Mutations in a minibinder against a bacterial PIN domain-containing protein

The target is a bacterial PIN domain-containing protein, possibly one domain of a longer chain: MRVVFDTTLLVAAARSIRGASYALLARLPDPAFQTVISVAVFTEYRAVLLRPENLRHRTAHEAEGFLDFLISTSQLQEVYFRWRPALPDPDDDLILELAVAARCRYIVTHNLRDFQGADQWGIATVTPGDFLKLIQKTT

The starting design is a helical minibinder of 83 residues: MRELEEIYEEYRRRAERGEGELEELEISAITRLMRLLVELKREARSEEEKAEAVEAYHRAFDEAFEFFARAEEEEARRRGGGR

Co-folded model of the target and the binder:
């Protein structure tokens, strides 16, 4: 199944290595799911993770290494359509656009309310903790 | 593939000698494992070689995760341990 990780998941993982968000990212690649990225979404990931408050104990070089890992373990999806604004936050539109284009089953996010409209495209929203439980049941 | 295990062993030894904070050592160890997996996949000549690299990465990751989880628990017990 294909999924999109919201930027809030990456921020949470950067700030805590003991949470479900970090566990999901560190498990890549996992046969239970396939993460997808677009150029726009990955650009936002990089901008956010290189902020000083999100580096914590990493150098910028180490953060770039993690970003390279995300590229290596994710499927690149081309997104040819834009519809804006569709959600309250324009940055969330990037995530939804990718999820629709790649026909993802899940958006994994800490902010479920931000994606309330996703179900009209058959896309479920789930927290990192609940998603981790979901993929662990099948292994 | 032995390079992935060697990364884990290096950081395990540094942690055992008290050479740095456990959280920093774990982050650095995992980051180096991730970077090496990227390199091994780029250099792989077949899907079988890629699968072998992923398997070795998961083994090294699991060893590091288990070690650092126990080390963190042990450190917390020493700092907060009454008796």
């Amino acid at each position: 199944m294909r999924v999109v990780f919201d930027t809030t998941l990456l921020v949470a993982a950067a700030r805590s290595i003991r949470g479900a968000s970090y566990a999901l990212l560190a498990r890549l690649p996992d046969p239970a799911f396939q993460t997808v990225i677009s150029v726009a979404v990955f650009t936002e990931y990089r901008a956010v993770l290189l902020r000083p408050e999100n580096l914590r104990h990493r150098t910028a070089h180490e953060a770039e290494g993690f970003l390279d890992f995300l590229i290596s373990t994710s499927q690149l999806q081309e997104v040819y359509f834009r519809w804006r604004p569709a959600l309250p936050d324009p940055d969330d539109d990037l995530i939804l656009e990718l999820a629709v284009a790649a026909r993802c089953r899940y958006i994994v996010t800490h902010n479920l309310r931000d994606f309330q409209g996703a179900d009209q495209w058959g896309i479920a929203t789930v927290t990192p903790g609940d998603f981790l439980k979901l993929i662990q049941k099948t292994t | 593939m032995r390079e992935l295990e060697e990364i884990y062993e290096e950081y395990r030894r540094r942690a055992e000698r008290g050479e740095g904070e456990l959280e920093e050592l774990e982050i650095s160890a995992i980051t180096r494992l991730m970077r090496l997996l990227v390199e091994l996949k780029r250099e792989a000549r077949s899907e079988e070689e890629k699968a072998e690299a992923v398997e070795a990465y998961h083994r090294a990751f699991d060893e590091a995760f288990e070690f650092f989880a126990r080390a963190e628990e042990e450190e917390a017990r020493r700092r907060g341990g009454g008796r």

The target site combines a helical surface, including Y22, A26, E62, G65, F66, F69 and S72, with loops bearing I17, R18, P29, H57 and R58. All structures and binding outcomes described here are computed predictions, not measurements. Below, residues belong to the binder unless assigned to the target. Each round starts from the best design so far and is compared with it.

Round 1 makes L37K in helix 2. The starting design has no reliable placement on the target, so the contacts of L37 are unknown. The mutant is predicted to bind less avidly and is dropped. It cannot be placed reliably either, so no contact explains the loss.

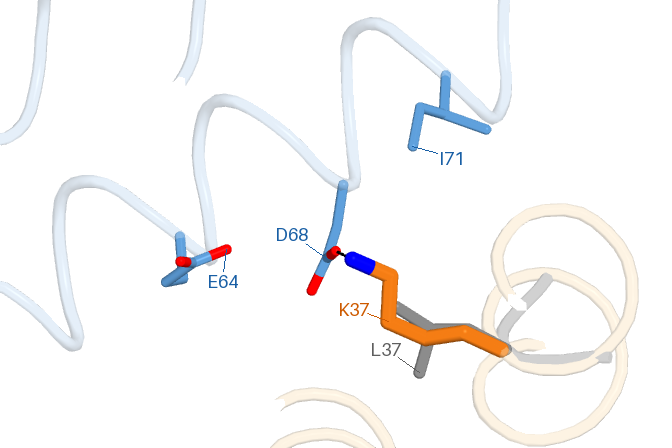
L37K near target E64, D68 and I71, with the old binder overlaid on the new pose, the old side chain gray, the new one orange and target residues blue. In every panel, a dashed line is a polar contact in that particular model; some don't hold up in repeat predictions, and the text doesn't count them.

Round 2 makes R35M in helix 2, where the original contacts are likewise unknown. Predicted binding is greatly enhanced, and the mutant becomes the best design so far. The binder now adopts a defined position, with M35 against target H61 and G65. Glycine leaves a helix surface open, which probably suits flexible, nonpolar methionine better than charged arginine.

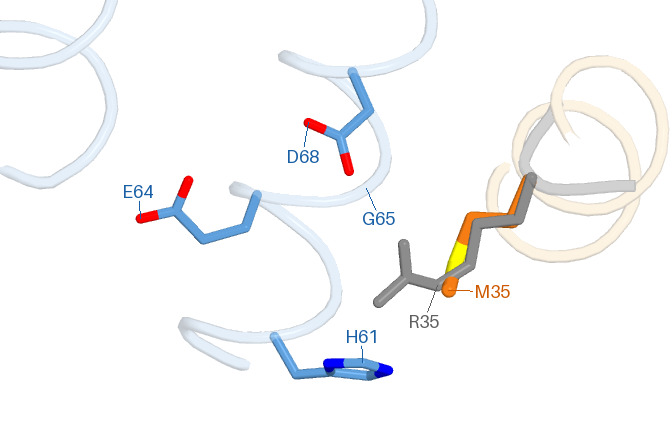
R35M with target H61, E64, G65 and D68.

Round 3 combines S28R, T31N and M34Y in helix 2. S28 hydrogen-bonds to target E62, T31 rests against the same glutamate, and M34 contacts target A26, F66 and F69. The computed effect is strongly negative, and the set is discarded. R28 forms a salt bridge with target E62 and bonds to the target H57 backbone, but E24 loses its hydrogen bond to that histidine and Y34 misses target A26. The larger side chains may fit poorly despite the new bonds.

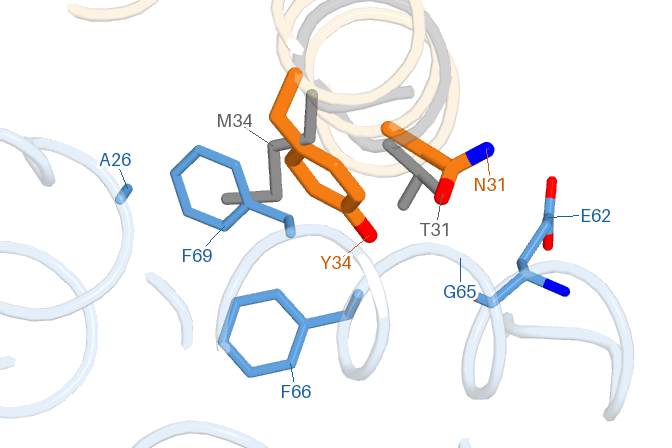
M34Y and T31N with target A26, E62, F66 and F69.

Round 4 makes E26R, S28K and F68R. E26 contacts target I17 and forms a salt bridge with target R18, which F68 grazes, while S28 bonds to target E62. The binder is expected to bind far more loosely, and the mutations are dropped. It no longer docks in a defined way, plausibly because added positive charge repels target R18.

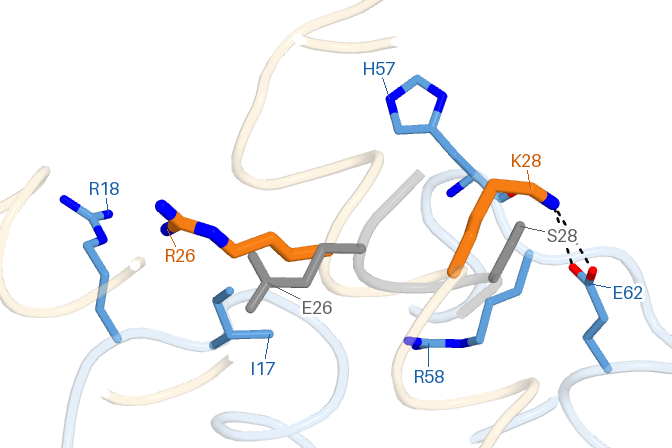
S28K and E26R with target I17, R18, R58 and E62.

Round 5 makes E24D, I27F, K41Q and E72K. E24 hydrogen-bonds to target H57, I27 lies against target I17, H57 and R58, K41 bonds to target S72, and E72 pairs with target R18. The mutant is predicted to bind less avidly and is set aside. F27 trades target H57 for Y22, D24 loses the hydrogen bond, Q41 has no lasting contact, and K72 puts positive charge beside target R18. Any of these could contribute.

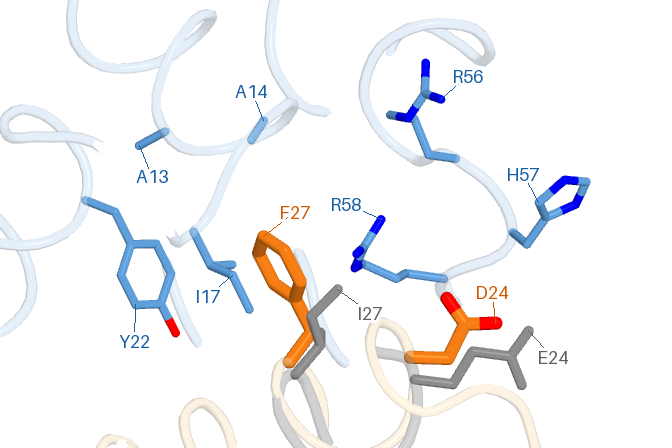
I27F and E24D with target I17, Y22, H57 and R58.

Round 6 makes I30M, replacing a helix 2 residue that rests on target Y22. Predicted binding is essentially unaltered, and I30 stays. M30 only brushes the tyrosine, and M34 and Y57 lose contact with target A26, suggesting some tolerance in this patch.

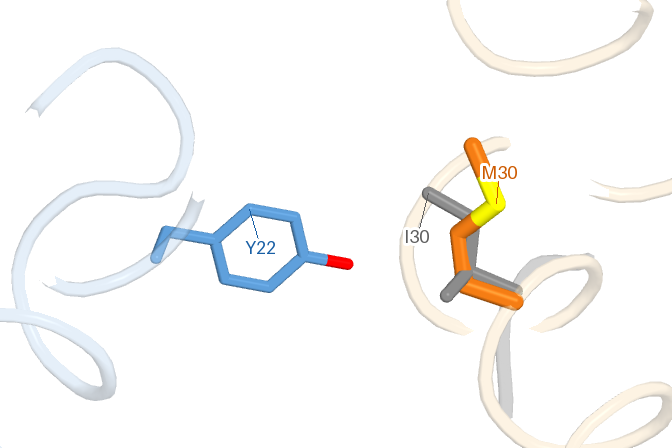
I30M with target Y22.

Round 7 combines E23W, I27V, F61H and E72S. E23 touches target H57, I27 meets target I17, H57 and R58, F61 lies on target A26, and E72 pairs with target R18. The computed effect is about neutral, and the set is not adopted. W23 still meets target H57, V27 keeps only target R58, and H61 adds a hydrogen bond to target Y22. The E72 salt bridge and E24 hydrogen bond vanish, so they may be dispensable or compensated here.

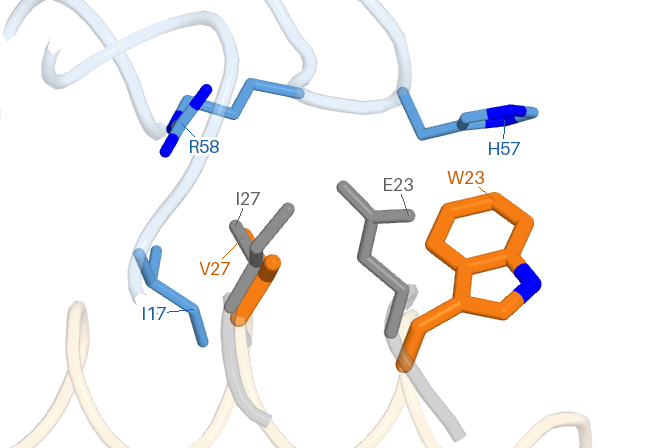
I27V and E23W with target I17, H57 and R58.

Round 8 makes E26D, S28A, I30M and A69D. E26 pairs with target R18, which A69 skims, S28 bonds to target E62, and I30 contacts target Y22. The binder is expected to bind more loosely and is discarded. The shorter D26 keeps target I17 but loses the salt bridge, and D69 supplies no replacement. A28 lacks the hydroxyl that bonded to target E62. These polar losses are a plausible cause.

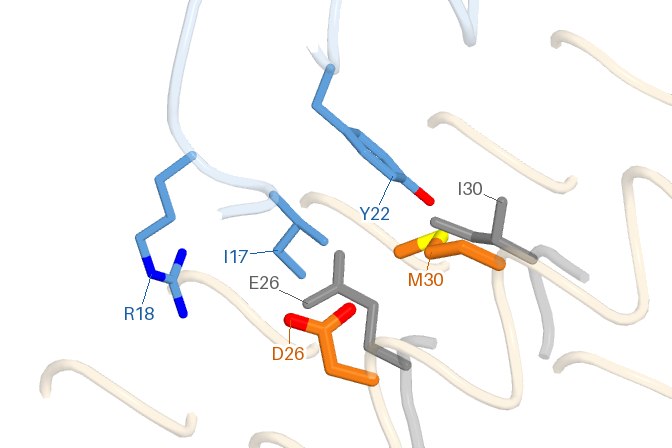
E26D and I30M with target I17, R18 and Y22.

Round 9 makes E23L, where the glutamate leans on target H57. The mutant is predicted to bind much as before and is not retained. L23 reaches both target I17 and H57, while E24 loses its hydrogen bond, changes that may offset each other.

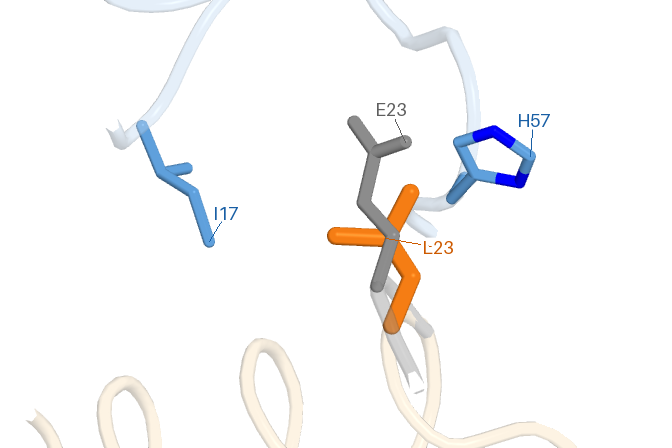
E23L with target I17 and H57.

Round 10 combines L37R, V38S and F65I. V38 sits against target F69 and S72, while L37 grazes target P29 and F69, and F65 grazes target I17 and R18. Predicted binding is greatly reduced, and the set is dropped. No reliable arrangement remains. Placing charged and polar groups beside the ring of target F69 may disrupt hydrophobic packing, although no single mutation can be blamed.

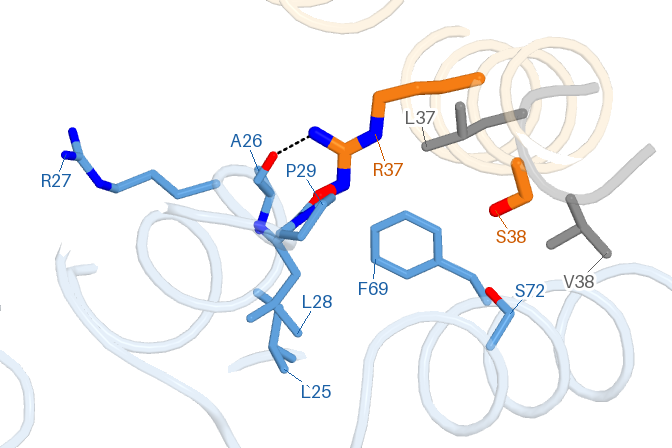
L37R and V38S with target P29, F69 and S72.

Round 11 makes E23D, E26D and I27V, shortening side chains that together contact target I17, R18, H57 and R58. The computed effect is strongly negative, and none is kept. The binder loses its defined position. Since V27 is tolerated in round 7, the aspartates or the combined loss of reach are likelier causes than valine alone.

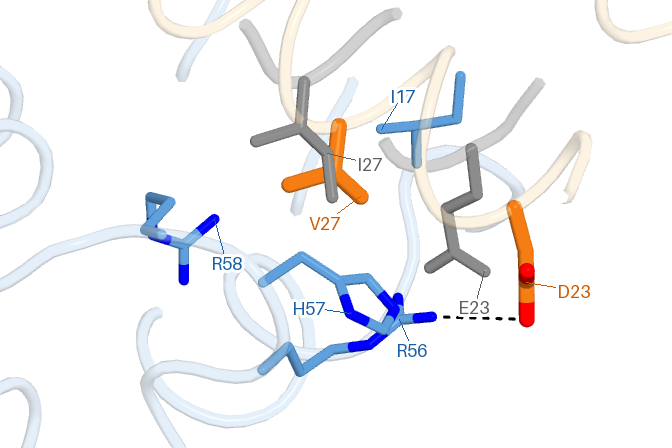
I27V and E23D with target I17, H57 and R58.

Round 12 makes L4F, E23V, I30M and F65M. L4, in helix 1, has no stable target contact. E23 touches target H57, I30 touches target Y22, and F65 skims target I17 and R18. The binder is expected to bind more tightly, and all four mutations carry forward. F4 stays off the interface, V23 keeps target H57, and both methionines make only light contact. F61 gains target Y22, while E24 loses its hydrogen bond and M34 leaves target A26. These contacts do not clearly explain the gain.

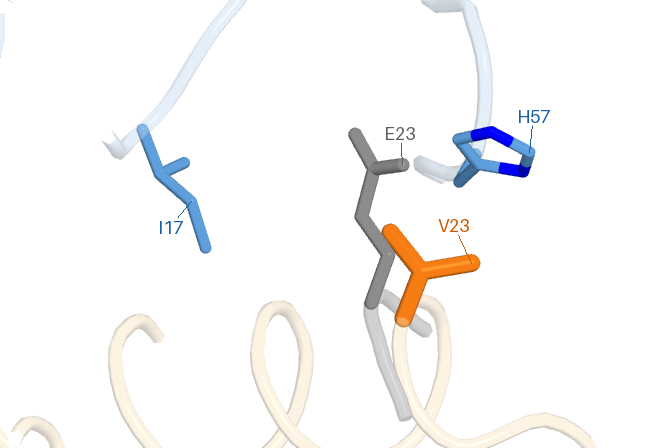
E23V with target I17 and H57.

Round 13 makes S28L, replacing the serine that hydrogen-bonds to target E62. The mutant is predicted to bind far less avidly, and S28 stays. L28 only brushes target H57 and E62, V23 loses target H57, and V38 gains target D68. Leucine's side chain cannot form the hydrogen bond, and its bulk may shift helix 2.

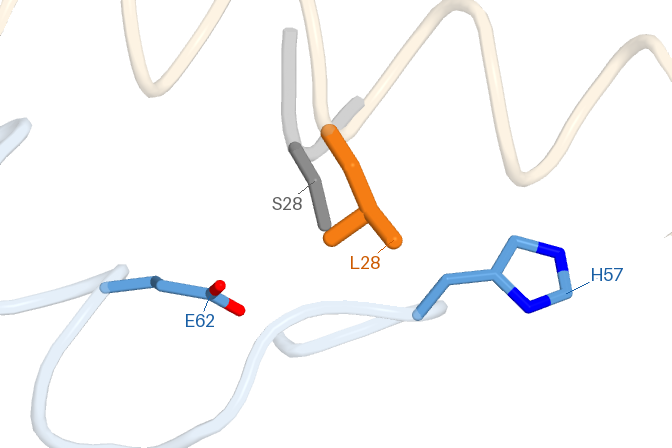
S28L with target H57 and E62.

Round 14 combines V23F, E26H, I27A and F67L. The first three positions cover target I17, R18, H57 and R58, whereas F67 has no persistent contact. Predicted binding is greatly reduced, and the set is discarded. F23 and H26 touch only target I17, and A27 only target H57. Losing the salt bridge and loop packing probably outweighs the new contacts of M34 with target Y22 and A26.

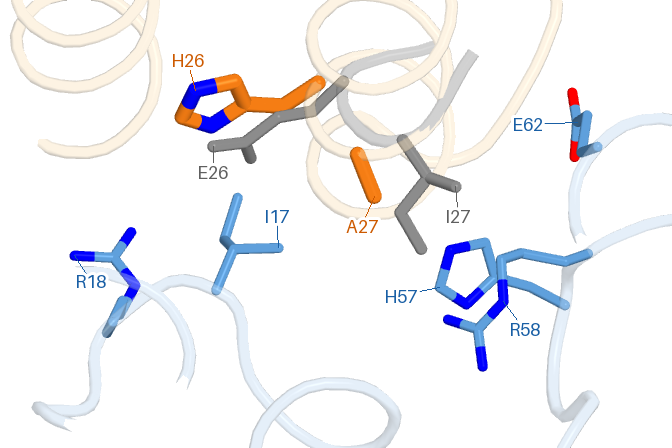
I27A and E26H with target I17, R18, H57 and R58.

Round 15 makes L36K, A51R and F61A. Only F61, in helix 3, has steady contacts, with target Y22 and A26. The computed effect is positive, and this becomes the best design so far. None of the new side chains engages the target, but M30 settles onto target Y22 and E24 regains its bond to target H57. Removing the ring may let helix 2 seat better, though the two added positive charges could also contribute.

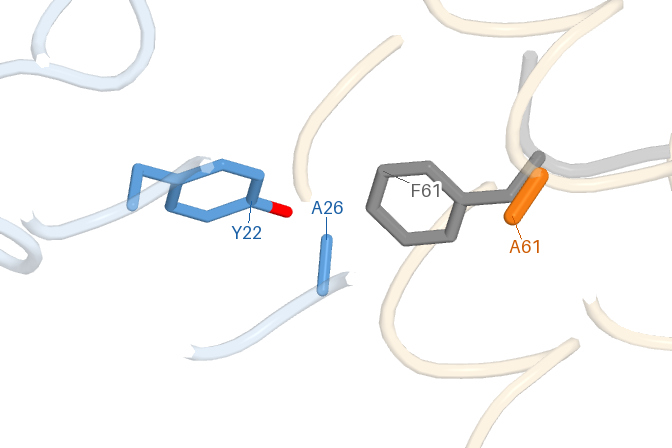
F61A with target Y22 and A26.

Round 16 makes V54I in helix 3, where valine contacts target P29. The binder is expected to bind about as before, and V54 stays. I54 meets the same proline, so its extra carbon seems to add little.

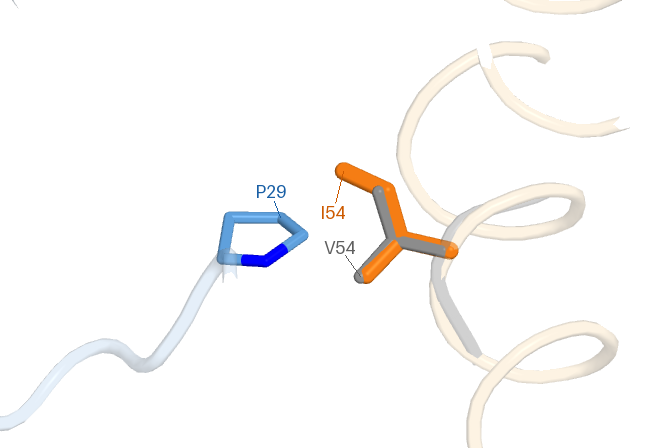
V54I with target P29.

Round 17 makes E24L, E26H and I27K. E24 bonds to target H57, E26 pairs with target R18, and I27 lies against target I17, H57 and R58. The mutant is predicted to bind far less avidly and is dropped. Both polar links disappear, K27 keeps only target I17, and V23 and H58 lose packing, although M34 and M65 gain some. The lost links, or a lysine near positively charged target R58, may be responsible.

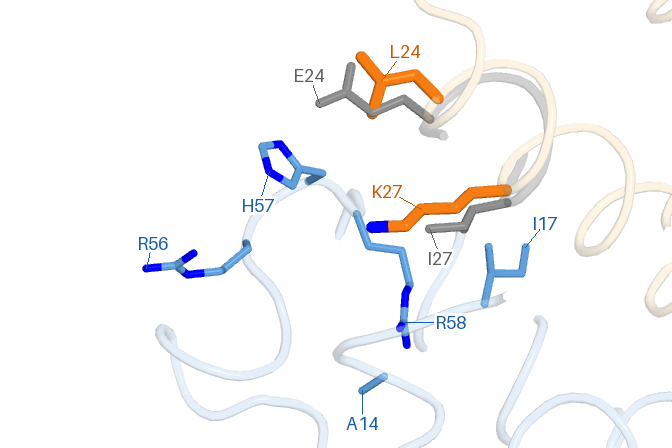
I27K and E24L with target I17, H57 and R58.

The best design overall comes from round 15 and carries L4F, E23V, I30M, R35M, L36K, A51R, F61A and F65M. It has a confidently modelled interface and is predicted to bind far better than the start.

Its sequence is: MREFEEIYEEYRRRAERGEGELVELEISAMTRLMMKLVELKREARSEEEKREAVEAYHRAADEAMEFFARAEEEEARRRGGGR

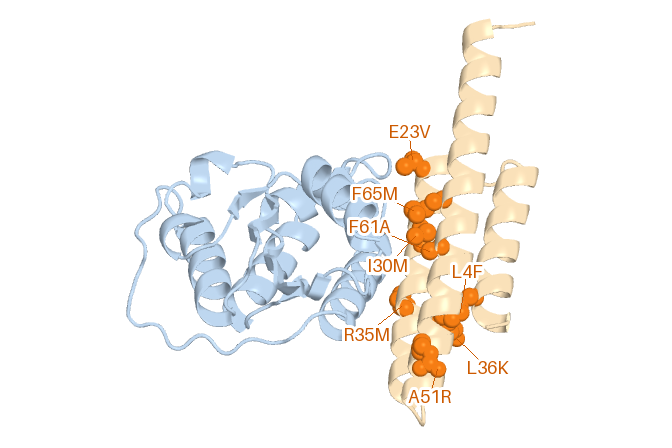
The final complex, with the target pale blue, the binder pale orange and side chains that differ from the start shown as orange spheres.

The predictions favor an interface carried by helix 2, with nonpolar side chains against the target's helices. M35, over target G65, is the clearest case, joined by M30 on target Y22, M34 on target F66 and F69, and V38 on target F69 and S72. Beside them, K41 hydrogen-bonds to target S72. Helix 3 adds V54 and H58 at target P29, Y57 and M65 at target A26, and E72 at target R18. Position 61 needs no large side chain.

Toward the target's I17 and H57 loops, the predictions favor a small hydrogen-bonding serine at 28 for target E62, a glutamate at 26 long enough to reach target R18, and an aliphatic residue at 27. Every variant altering 26 or 28 fares worse, although only 28 is tested alone, whereas position 23 accepts several side chains. The changes to avoid are bulk at 28, arginine at 35 and, on the less direct evidence of combined mutations, positive charge near target R18 or R58, shortening several loop-facing residues together, and polar replacements at 37 and 38.